The target is acylphosphatase from Chlorobium sp.: MTKRVRLHVSGLVQGVGFRKLIERVACGHSLDGWVRNQPDGRVEIEAQVPAKDVEELLKKAGCGSSMSQVTEIKITDLLPDEKQKGLTIRF

The starting binder is a 123-residue nanobody, numbered sequentially rather than by an antibody scheme: QVQLVESGGGLAKPGGSLRLSCVATGTGFKILSAGWYRQAPGKDRELVAEITEDGSTKYADSVKGRFTISRDDAKNAVYLQMSDLKSEDTAVYYCNIKPRFPTPRGPIRLSYWGQGTRVTVSS

Backbone model:
């Protein structure tokens, strides 16, 4: 079963290699979607993954990169989108 | 993995009642806090009611005495009993659930939000 989620990641998460961490997770888990910085300092992630992989995505994102400090992740379920392929970094 | 199912919204007349339900499905998680928020068109989302792990509650001034939040931990459910509804209660109501989530670098707060359920109060 495929799940699509929107994540908003709060904390010290911009300029610390966090988007690159998410890109590496995507390569290892067949994650489709995108990641981008938000003007308010958060990182926004849209991810489409097998349902069994959602918890690992949350663990990896919550742990963060070595220079990051994640304080909260807001999670919203979305309807799956068959058009999404691979993960991109958006600006 | 957690899924939120919101229900109980709809159309009501002034002075009427509705009961909103939010059920979180999934294994192995414990709700630290939960709440209901609402957003009227063109306005910011505002807190309506919150309930913490110990059962303490907090209400917006505009709903005190009319709305009651409760939780049923056995069902992983949060409820909002709305009584004496007024036209200004018209909004989309969102459930928010915040479980504790462990990571190798310590626990973080997750914040799950429902898709919203519409409440319309009209005379």
């Amino acid at each position: 079963m495929t799940k699509r989620v929107r994540l908003h990641v709060s904390g010290l998460v911009q300029g610390v290699g966090f988007r690159k961490l998410i890109e590496r997770v995507a390569c290892g888990h067949s994650l489709d979607g995108w990641v981008r910085n938000q003007p308010d300092g958060r990182v926004e992630i849209e991810a489409q993954v097998p349902a069994k992989d959602v918890e690992e995505l949350l663990k990896k994102a919550g742990c963060g990169s070595s220079m990051s400090q994640v304080t909260e992740i807001k999670i919203t379920d979305l309807l799956p989108d068959e058009k999404q392929k691979g993960l991109t970094i958006r600006f | 993995q957690v899924q939120l199912v919101e229900s109980g919204g709809g159309l009501a007349k002034p002075g009427g009642s509705l009961r909103l339900s939010c059920v979180a499905t999934g294994t192995g998680f414990k709700i630290l806090s939960a709440g209901w928020y609402r957003q009227a068109p063109g306005k910011d989302r505002e807190l309506v009611a919150e309930i913490t792990e110990d059962g303490s509650t907090k209400y917006a001034d505009s709903v005190k005495g009319r709305f009651t939040i409760s939780r049923d931990d056995a069902k992983n459910a949060v409820y909002l009993q709305m009584s004496d509804l007024k036209s200004e209660d018209t909004a989309v109501y969102y459930c928010n659930i915040k479980p504790r989530f462990p990571t190798p670098r310590g626990p973080i707060r997750l914040s799950y939000w429902g898709q919203g359920t519409r409440v319309t109060v009209s005379s």

The site on the target comprises a helix bearing E55, L58, K59, G62 and C63, the loop after it, and a strand running from V70 to I75. The binder approaches mainly through CDR3. Its residues 101 to 105 lie over the helix and loop, while 108 to 112 and framework W113 run along the strand, pairing with it backbone to backbone.

All structures and effects described here come from computation, and none has been confirmed by experiment. Each step mutates the template, meaning the best design so far, and is compared with it.

## Step 1: R105K

Binder R105 rests against target C63 and hydrogen-bonds to the backbone of C63 and S65. The predicted effect of R105K on binding is essentially nil, and the template stays. Lysine keeps those contacts and also reaches the backbone of S68. Either long, positive side chain seems able to serve the loop's carbonyls.

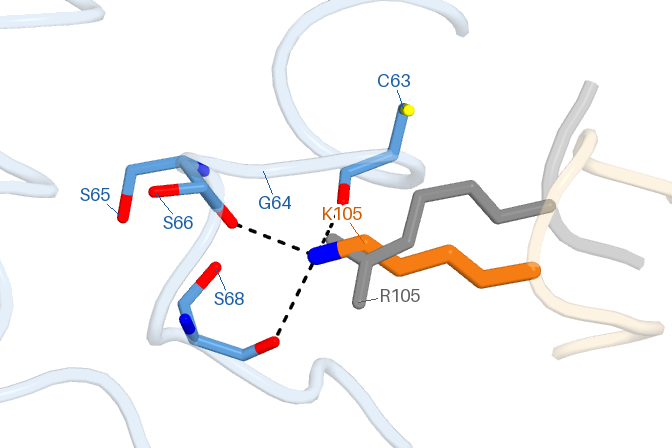
R105K beside target C63 to S66 and S68, with the old side chain gray, the new one orange and the target's residues blue. The close-ups each come from a single predicted structure, whose polar contacts are dashed; the description keeps to bonds found in a majority of the models.

## Step 2: S111M+Y112H

S111 pairs with the backbone of target I73 and I75 and lies against K74, while Y112 leans on I75. S111M+Y112H is predicted to weaken binding. The variant has no reliable placement, so its contacts cannot be read, and either mutation could be responsible.

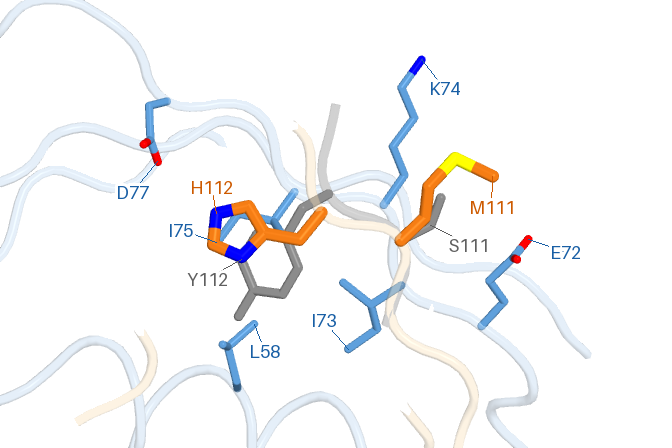
S111M+Y112H with target L58, E72 to I75 and D77.

## Step 3: R105M+R109F

R105 binds the target loop, and R109 forms a salt bridge with target E72 and a backbone bond with I73. With R105M+R109F, the binder is expected to hold the target less firmly. No dependable pose emerges. Neither replacement can donate a side-chain hydrogen bond, which may matter at either position.

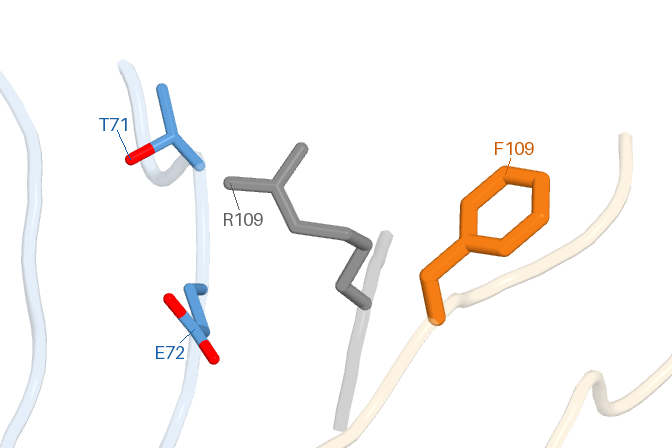
R109F near target T71 and E72, with the variant laid onto the earlier design's pose.

## Step 4: R105I+R109Y

The same arginines, facing the target loop and E72, become isoleucine and tyrosine. The computed effect is unfavorable, and the pose is again uncertain. Tyrosine offers a hydroxyl but no charge, so losing one or both positive groups remains a plausible cause.

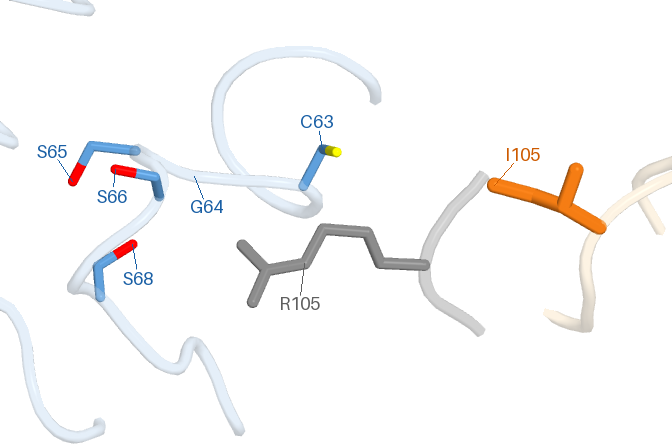
R105I near target C63 to S66 and S68, with the variant laid onto the earlier design's pose.

## Step 5: R109Y+S111W

R109 and S111 both pair with the target strand, their side chains beside E72 and K74 respectively. R109Y+S111W weakens predicted binding and leaves the binder's position unresolved. The salt bridge can no longer form, and large rings may crowd the paired strands, but these effects cannot be separated.

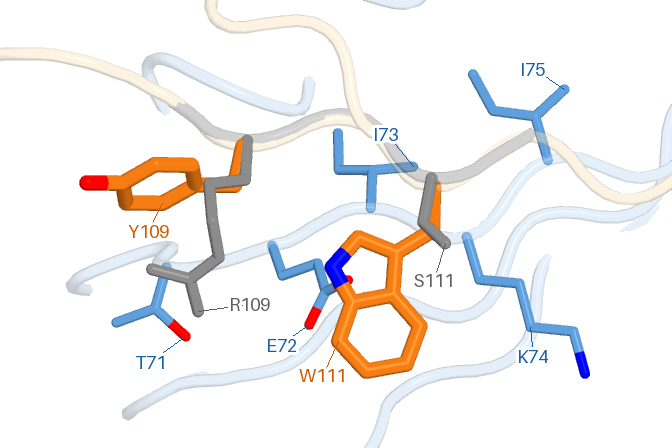
R109Y+S111W along target T71 to I75, with the variant laid onto the earlier design's pose.

## Step 6: P104S+S111R

P104 touches target C63, and S111 sits beside target K74. With P104S+S111R, the modelled hold on the target is looser. There is no trustworthy pose to inspect. Arginine might repel K74, or the loss of proline might make CDR3 more flexible.

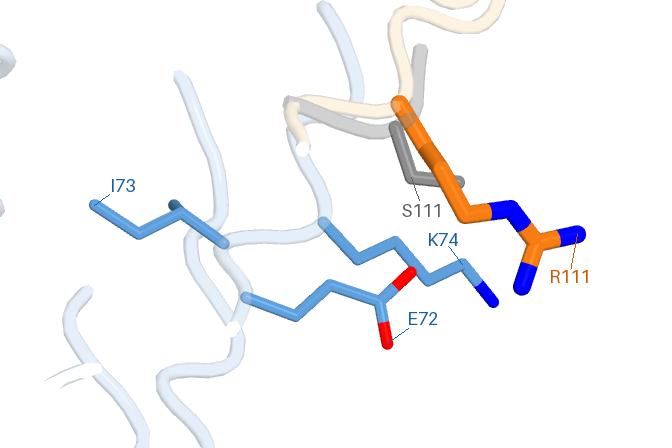
S111R with target E72, I73 and K74.

## Step 7: S111D

S111, backbone-paired to target I73 and I75 and touching K74, now changes alone. The predicted effect of S111D is strongly favorable, and it becomes the template.

Aspartate keeps the pairing and lies against both K74 and the like-charged E72. Elsewhere, binder V2 gains contact with target E55, T27 hydrogen-bonds to E55, and Y112 hydrogen-bonds to target D77. Attraction to K74 may outweigh repulsion from E72, though no salt bridge appears. The distant gains suggest that the whole binder seats a little differently.

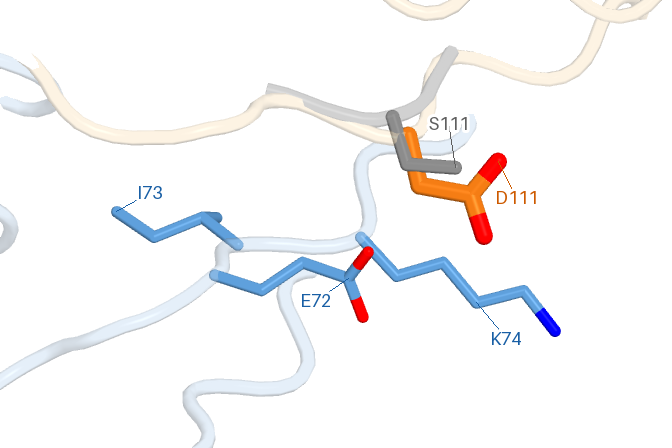
S111D with target E72, I73 and K74.

## Step 8: R105K+D111K

In this template, R105 bonds to the backbone of target C63, S65 and S68, and D111 lies between target E72 and K74. R105K+D111K is predicted to weaken binding, so the template stands.

K105 retains the loop contacts, and K111 even gains a salt bridge with E72. Since R105K alone was neutral on the earlier template, the charge reversal at 111 is the likelier cause. The new bridge perhaps fails to pay for placing a lysine beside K74.

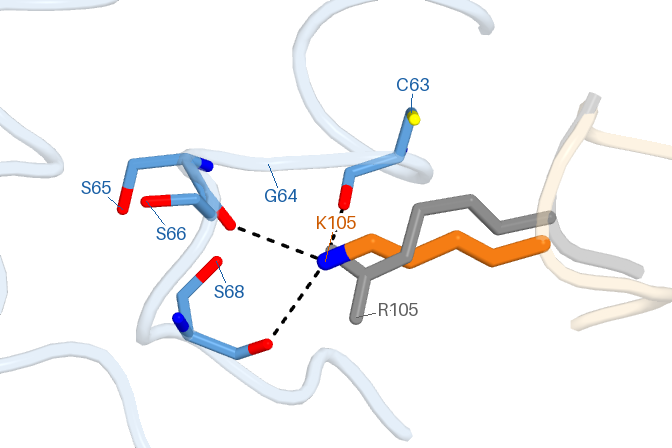
R105K with target C63 to S66 and S68.

## Step 9: F101R

F101 lies on the target helix, against E55, L58 and K59. With F101R, the binder is expected to hold the target far less firmly, and no reliable pose remains. Although arginine could in principle pair with E55, this patch probably needs a nonpolar face over L58 and the aliphatic stems of its charged neighbours.

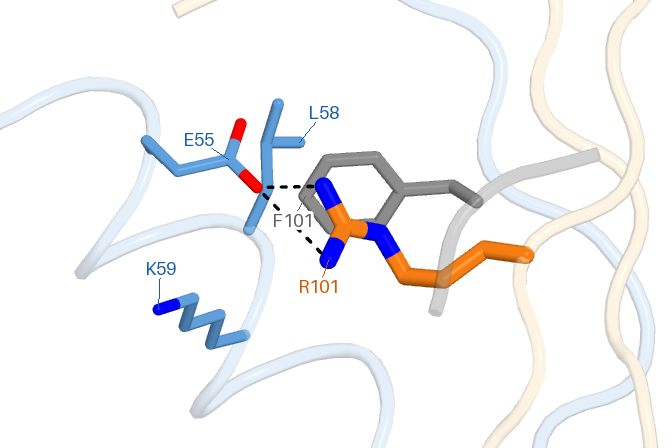
F101R with target E55, L58 and K59.

## Step 10: T27H+R109Q

T27, in CDR1, hydrogen-bonds to target E55. R109 makes its salt bridge with E72 and here pairs with the backbone of T71 and I73. The computed effect of T27H+R109Q is unfavorable.

H27 touches E55 without bonding to it. Q109 offers E72 only a neutral hydrogen bond and loses the T71 pairing, and binder Q1 leaves target A51. Both mutations give up polar interactions, so either may contribute.

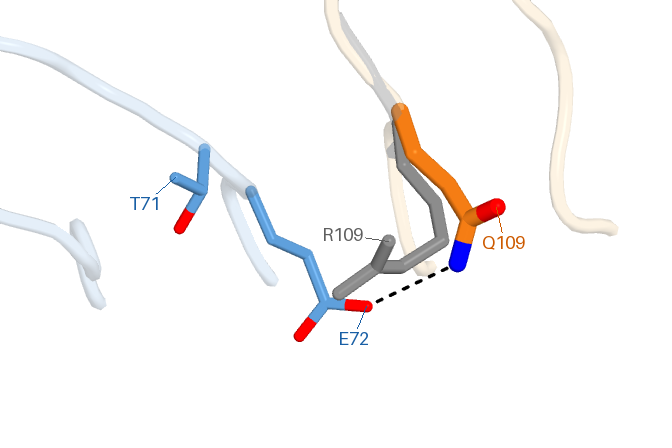
R109Q with target T71 and E72.

## Step 11: L110T+D111E

L110 rests on target I73, next to D111 and its contacts with E72 and K74. L110T+D111E weakens predicted binding sharply.

T110 touches I75 instead of I73, while E111 keeps the backbone pairing and the K74 contact. Binder V2 loses its contacts with target K3 and E55, and T27 loses its bond to E55. A smaller, polar residue may cover the target's isoleucines poorly, though this step cannot divide the blame.

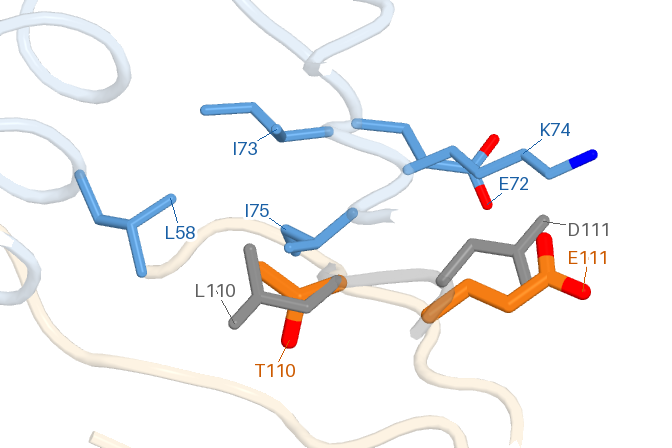
L110T+D111E with target L58 and E72 to I75.

## Step 12: F29Y+P99I

Neither F29 in CDR1 nor P99 in CDR3 makes steady contact with the target. With F29Y+P99I, the binder is predicted to hold the target more firmly, and both mutations enter the template.

The new hydroxyl of Y29 hydrogen-bonds to target E55, while T27 gives up its own bond there. I99 still makes no steady contact. Tyrosine may be the better-placed donor, but isoleucine could equally help by reshaping the base of CDR3.

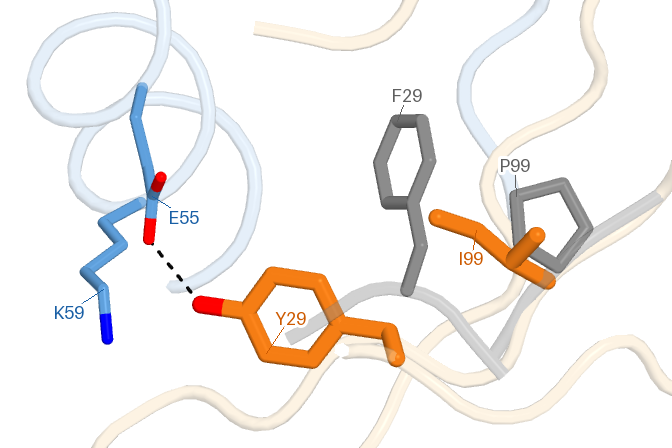
F29Y+P99I with target E55 and K59.

## Step 13: F101D

F101 still covers E55, L58 and K59 on the target helix. The predicted effect of F101D is strongly unfavorable.

Aspartate makes no lasting contact, Y29 loses its bond to E55, and T103 comes away from target G62. With both charges now faring badly at 101, the helix seems to want a large hydrophobic group, which may also steady the neighbouring contacts.

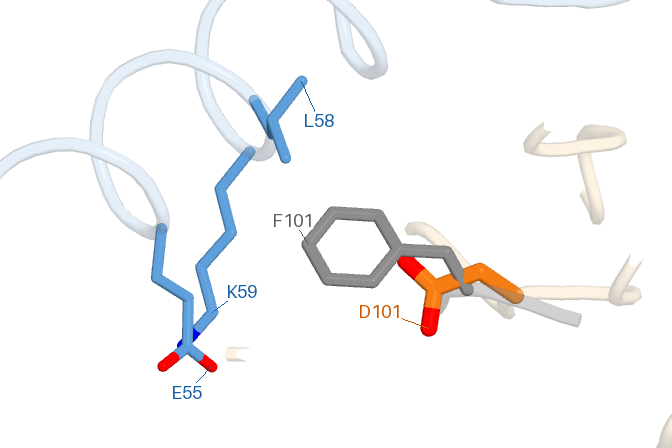
F101D with target E55, L58 and K59.

## Step 14: P104L+D111E

P104 contacts target C63, and D111 lies against target E72 and K74. P104L+D111E strengthens predicted binding and becomes the template.

L104 only grazes C63. E111 keeps the strand pairing and the K74 contact, and remains near E72. The gains appear elsewhere: binder K98 forms a salt bridge with E72, the P102 backbone bonds to target K59, and R105 reaches the backbone of S66. Either mutation might let CDR3 settle differently. Glutamate is evidently acceptable here, which points toward L110T as the trouble in step 11, although the templates differ.

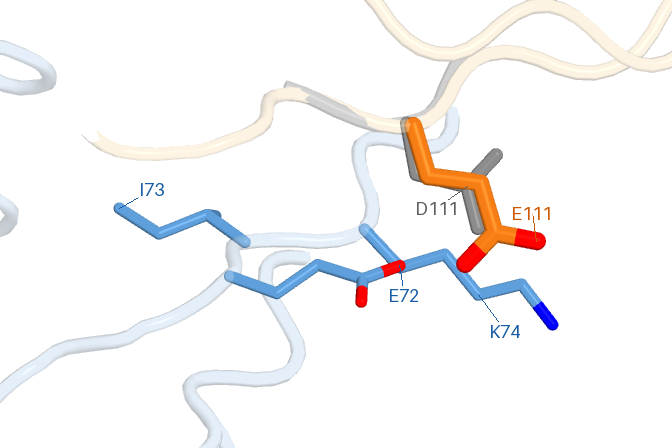
D111E with target E72, I73 and K74.

## Step 15: E111H

E111 touches target K74, close to the like charge of E72. With E111H, the modelled hold on the target is much weaker.

Histidine keeps the backbone pairing and hydrogen-bonds to E72. L110 also gains contact with target L58, and Y112 bonds to target K3 and D77. Yet the K98 bridge, the P102 bond to K59 and the R105 bond to S66 all disappear. The ring plausibly shifts CDR3 into a poorer arrangement for which the new contacts do not compensate.

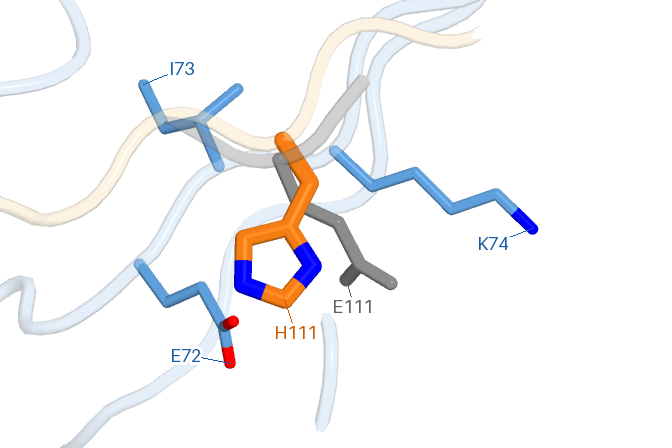
E111H with target E72, I73 and K74.

## Step 16: L104E+E111V

L104 just brushes target C63, while E111 pairs with the strand beside K74. The computed effect of L104E+E111V is about neutral, and the template is kept.

E104 is as peripheral as leucine was. V111 retains the pairing and lies against E72 and K74, though the K98 bridge is lost. An acid at 111 is therefore not indispensable. Valine's preference for strands may compensate, or E104 may offset a loss.

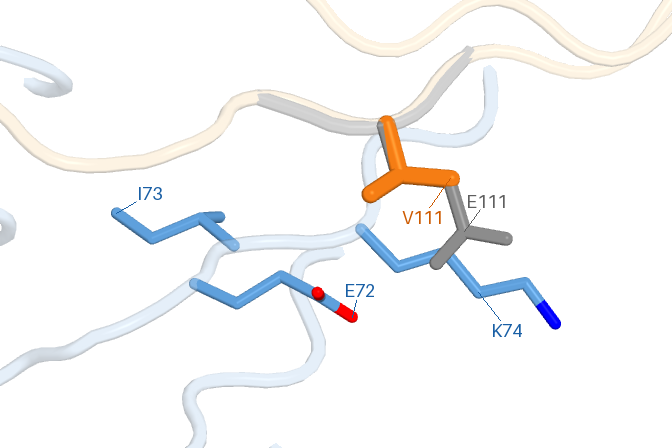
E111V with target E72, I73 and K74.

## Step 17: E111W+Y112M

E111 and Y112 lie against target K74 and I75 respectively. E111W+Y112M is predicted to weaken binding greatly.

W111 hydrogen-bonds to E72, M112 keeps the I75 contact, and L110 reaches L58. The same K98, P102 and R105 interactions vanish as with histidine. That resemblance suggests a ring at 111 disturbs CDR3, although Y112M may add to the cost.

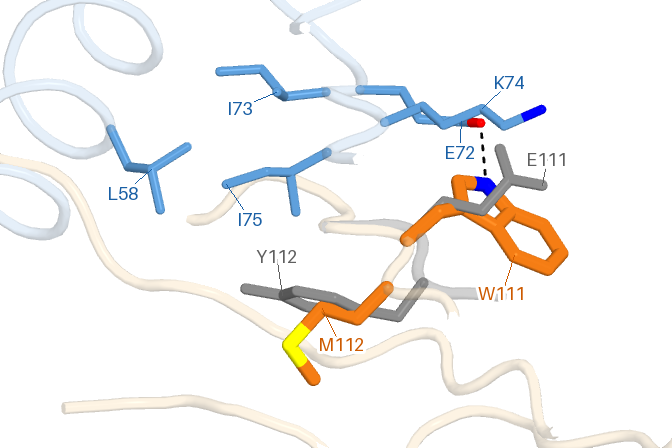
E111W+Y112M with target L58, E72 to I75 and D77.

## Step 18: T103V

T103 sits against G62 and C63 at the end of the target helix. With T103V, the binder is expected to hold the target far less firmly.

Valine keeps only the G62 contact, and the bonds from Y29 to E55, K98 to E72 and P102 to K59 are lost. Swapping a hydroxyl for a methyl hardly changes size, so the hydroxyl may help shape CDR3. It shows no hydrogen bond to the target, however, and the contacts leave the cause open.

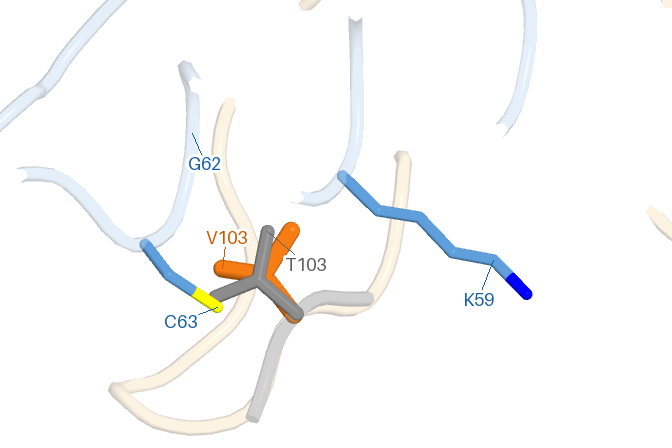
T103V with target K59, G62 and C63.

## Step 19: I108V+E111S

I108 nestles against target V70, T71 and I73, and E111 touches K74. The predicted effect of I108V+E111S is unfavorable.

V108 keeps V70 but trades T71 and I73 for G62 and E72. S111 preserves the backbone pairing. Serine was already inferior to aspartate in step 7, so losing the acid plausibly contributes, as may the shorter side chain at 108.

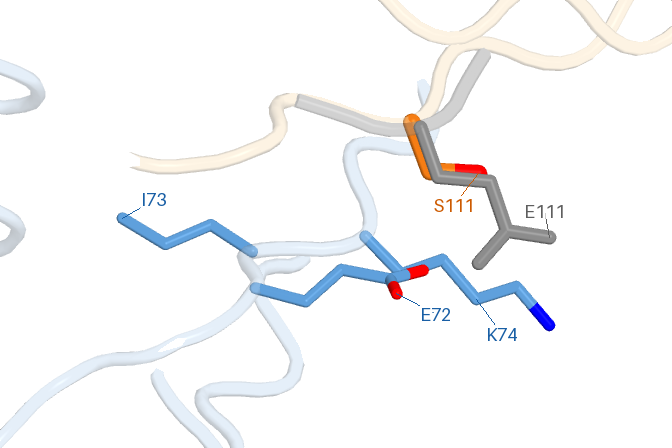
E111S with target E72, I73 and K74.

## The final design and what the target wants

The best design overall comes from step 14 and carries F29Y+P99I+P104L+S111E relative to the start. Its interface is confidently modelled, and its predicted binding is far better than the starting binder's: QVQLVESGGGLAKPGGSLRLSCVATGTGYKILSAGWYRQAPGKDRELVAEITEDGSTKYADSVKGRFTISRDDAKNAVYLQMSDLKSEDTAVYYCNIKIRFPTLRGPIRLEYWGQGTRVTVSS

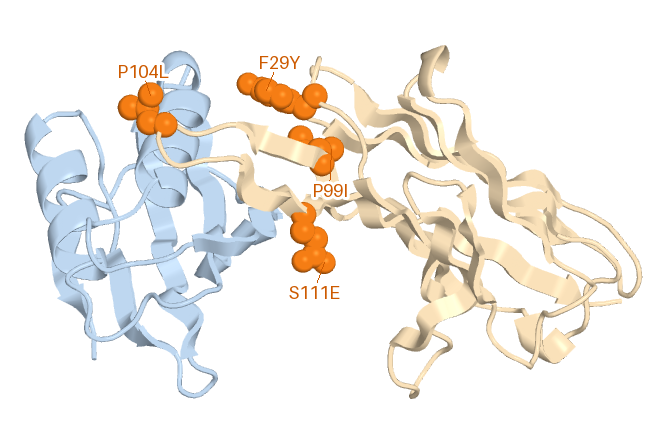
The final complex, with the target pale blue, the binder pale orange and the side chains that differ from the start as orange spheres.

On the target helix, the predictions favor a large hydrophobic residue at binder position 101 over L58, threonine at 103 against G62 and C63, and a hydrogen-bond donor such as Y29 for E55. The loop backbone suits arginine or lysine at 105. Position 104 is peripheral and appears permissive.

Along the target strand, they favor intact backbone pairing through binder 109 and 111, with hydrophobic I108, L110 and Y112 covering V70, I73 and I75. Positive R109 and K98 meet E72. Much of this rests on paired mutations or modelled contacts rather than isolated changes. At 111, beside K74, aspartate and glutamate give the best designs, and valine is tolerated in combination with L104E.

The changes to avoid, on these predictions, are a charge at 101, valine at 103, a ring or positive charge at 111, and probably an uncharged residue at 109 or a small polar one at 110. A new bond from 111 to E72 is a poor guide, since every variant that makes one has weaker predicted binding than its template.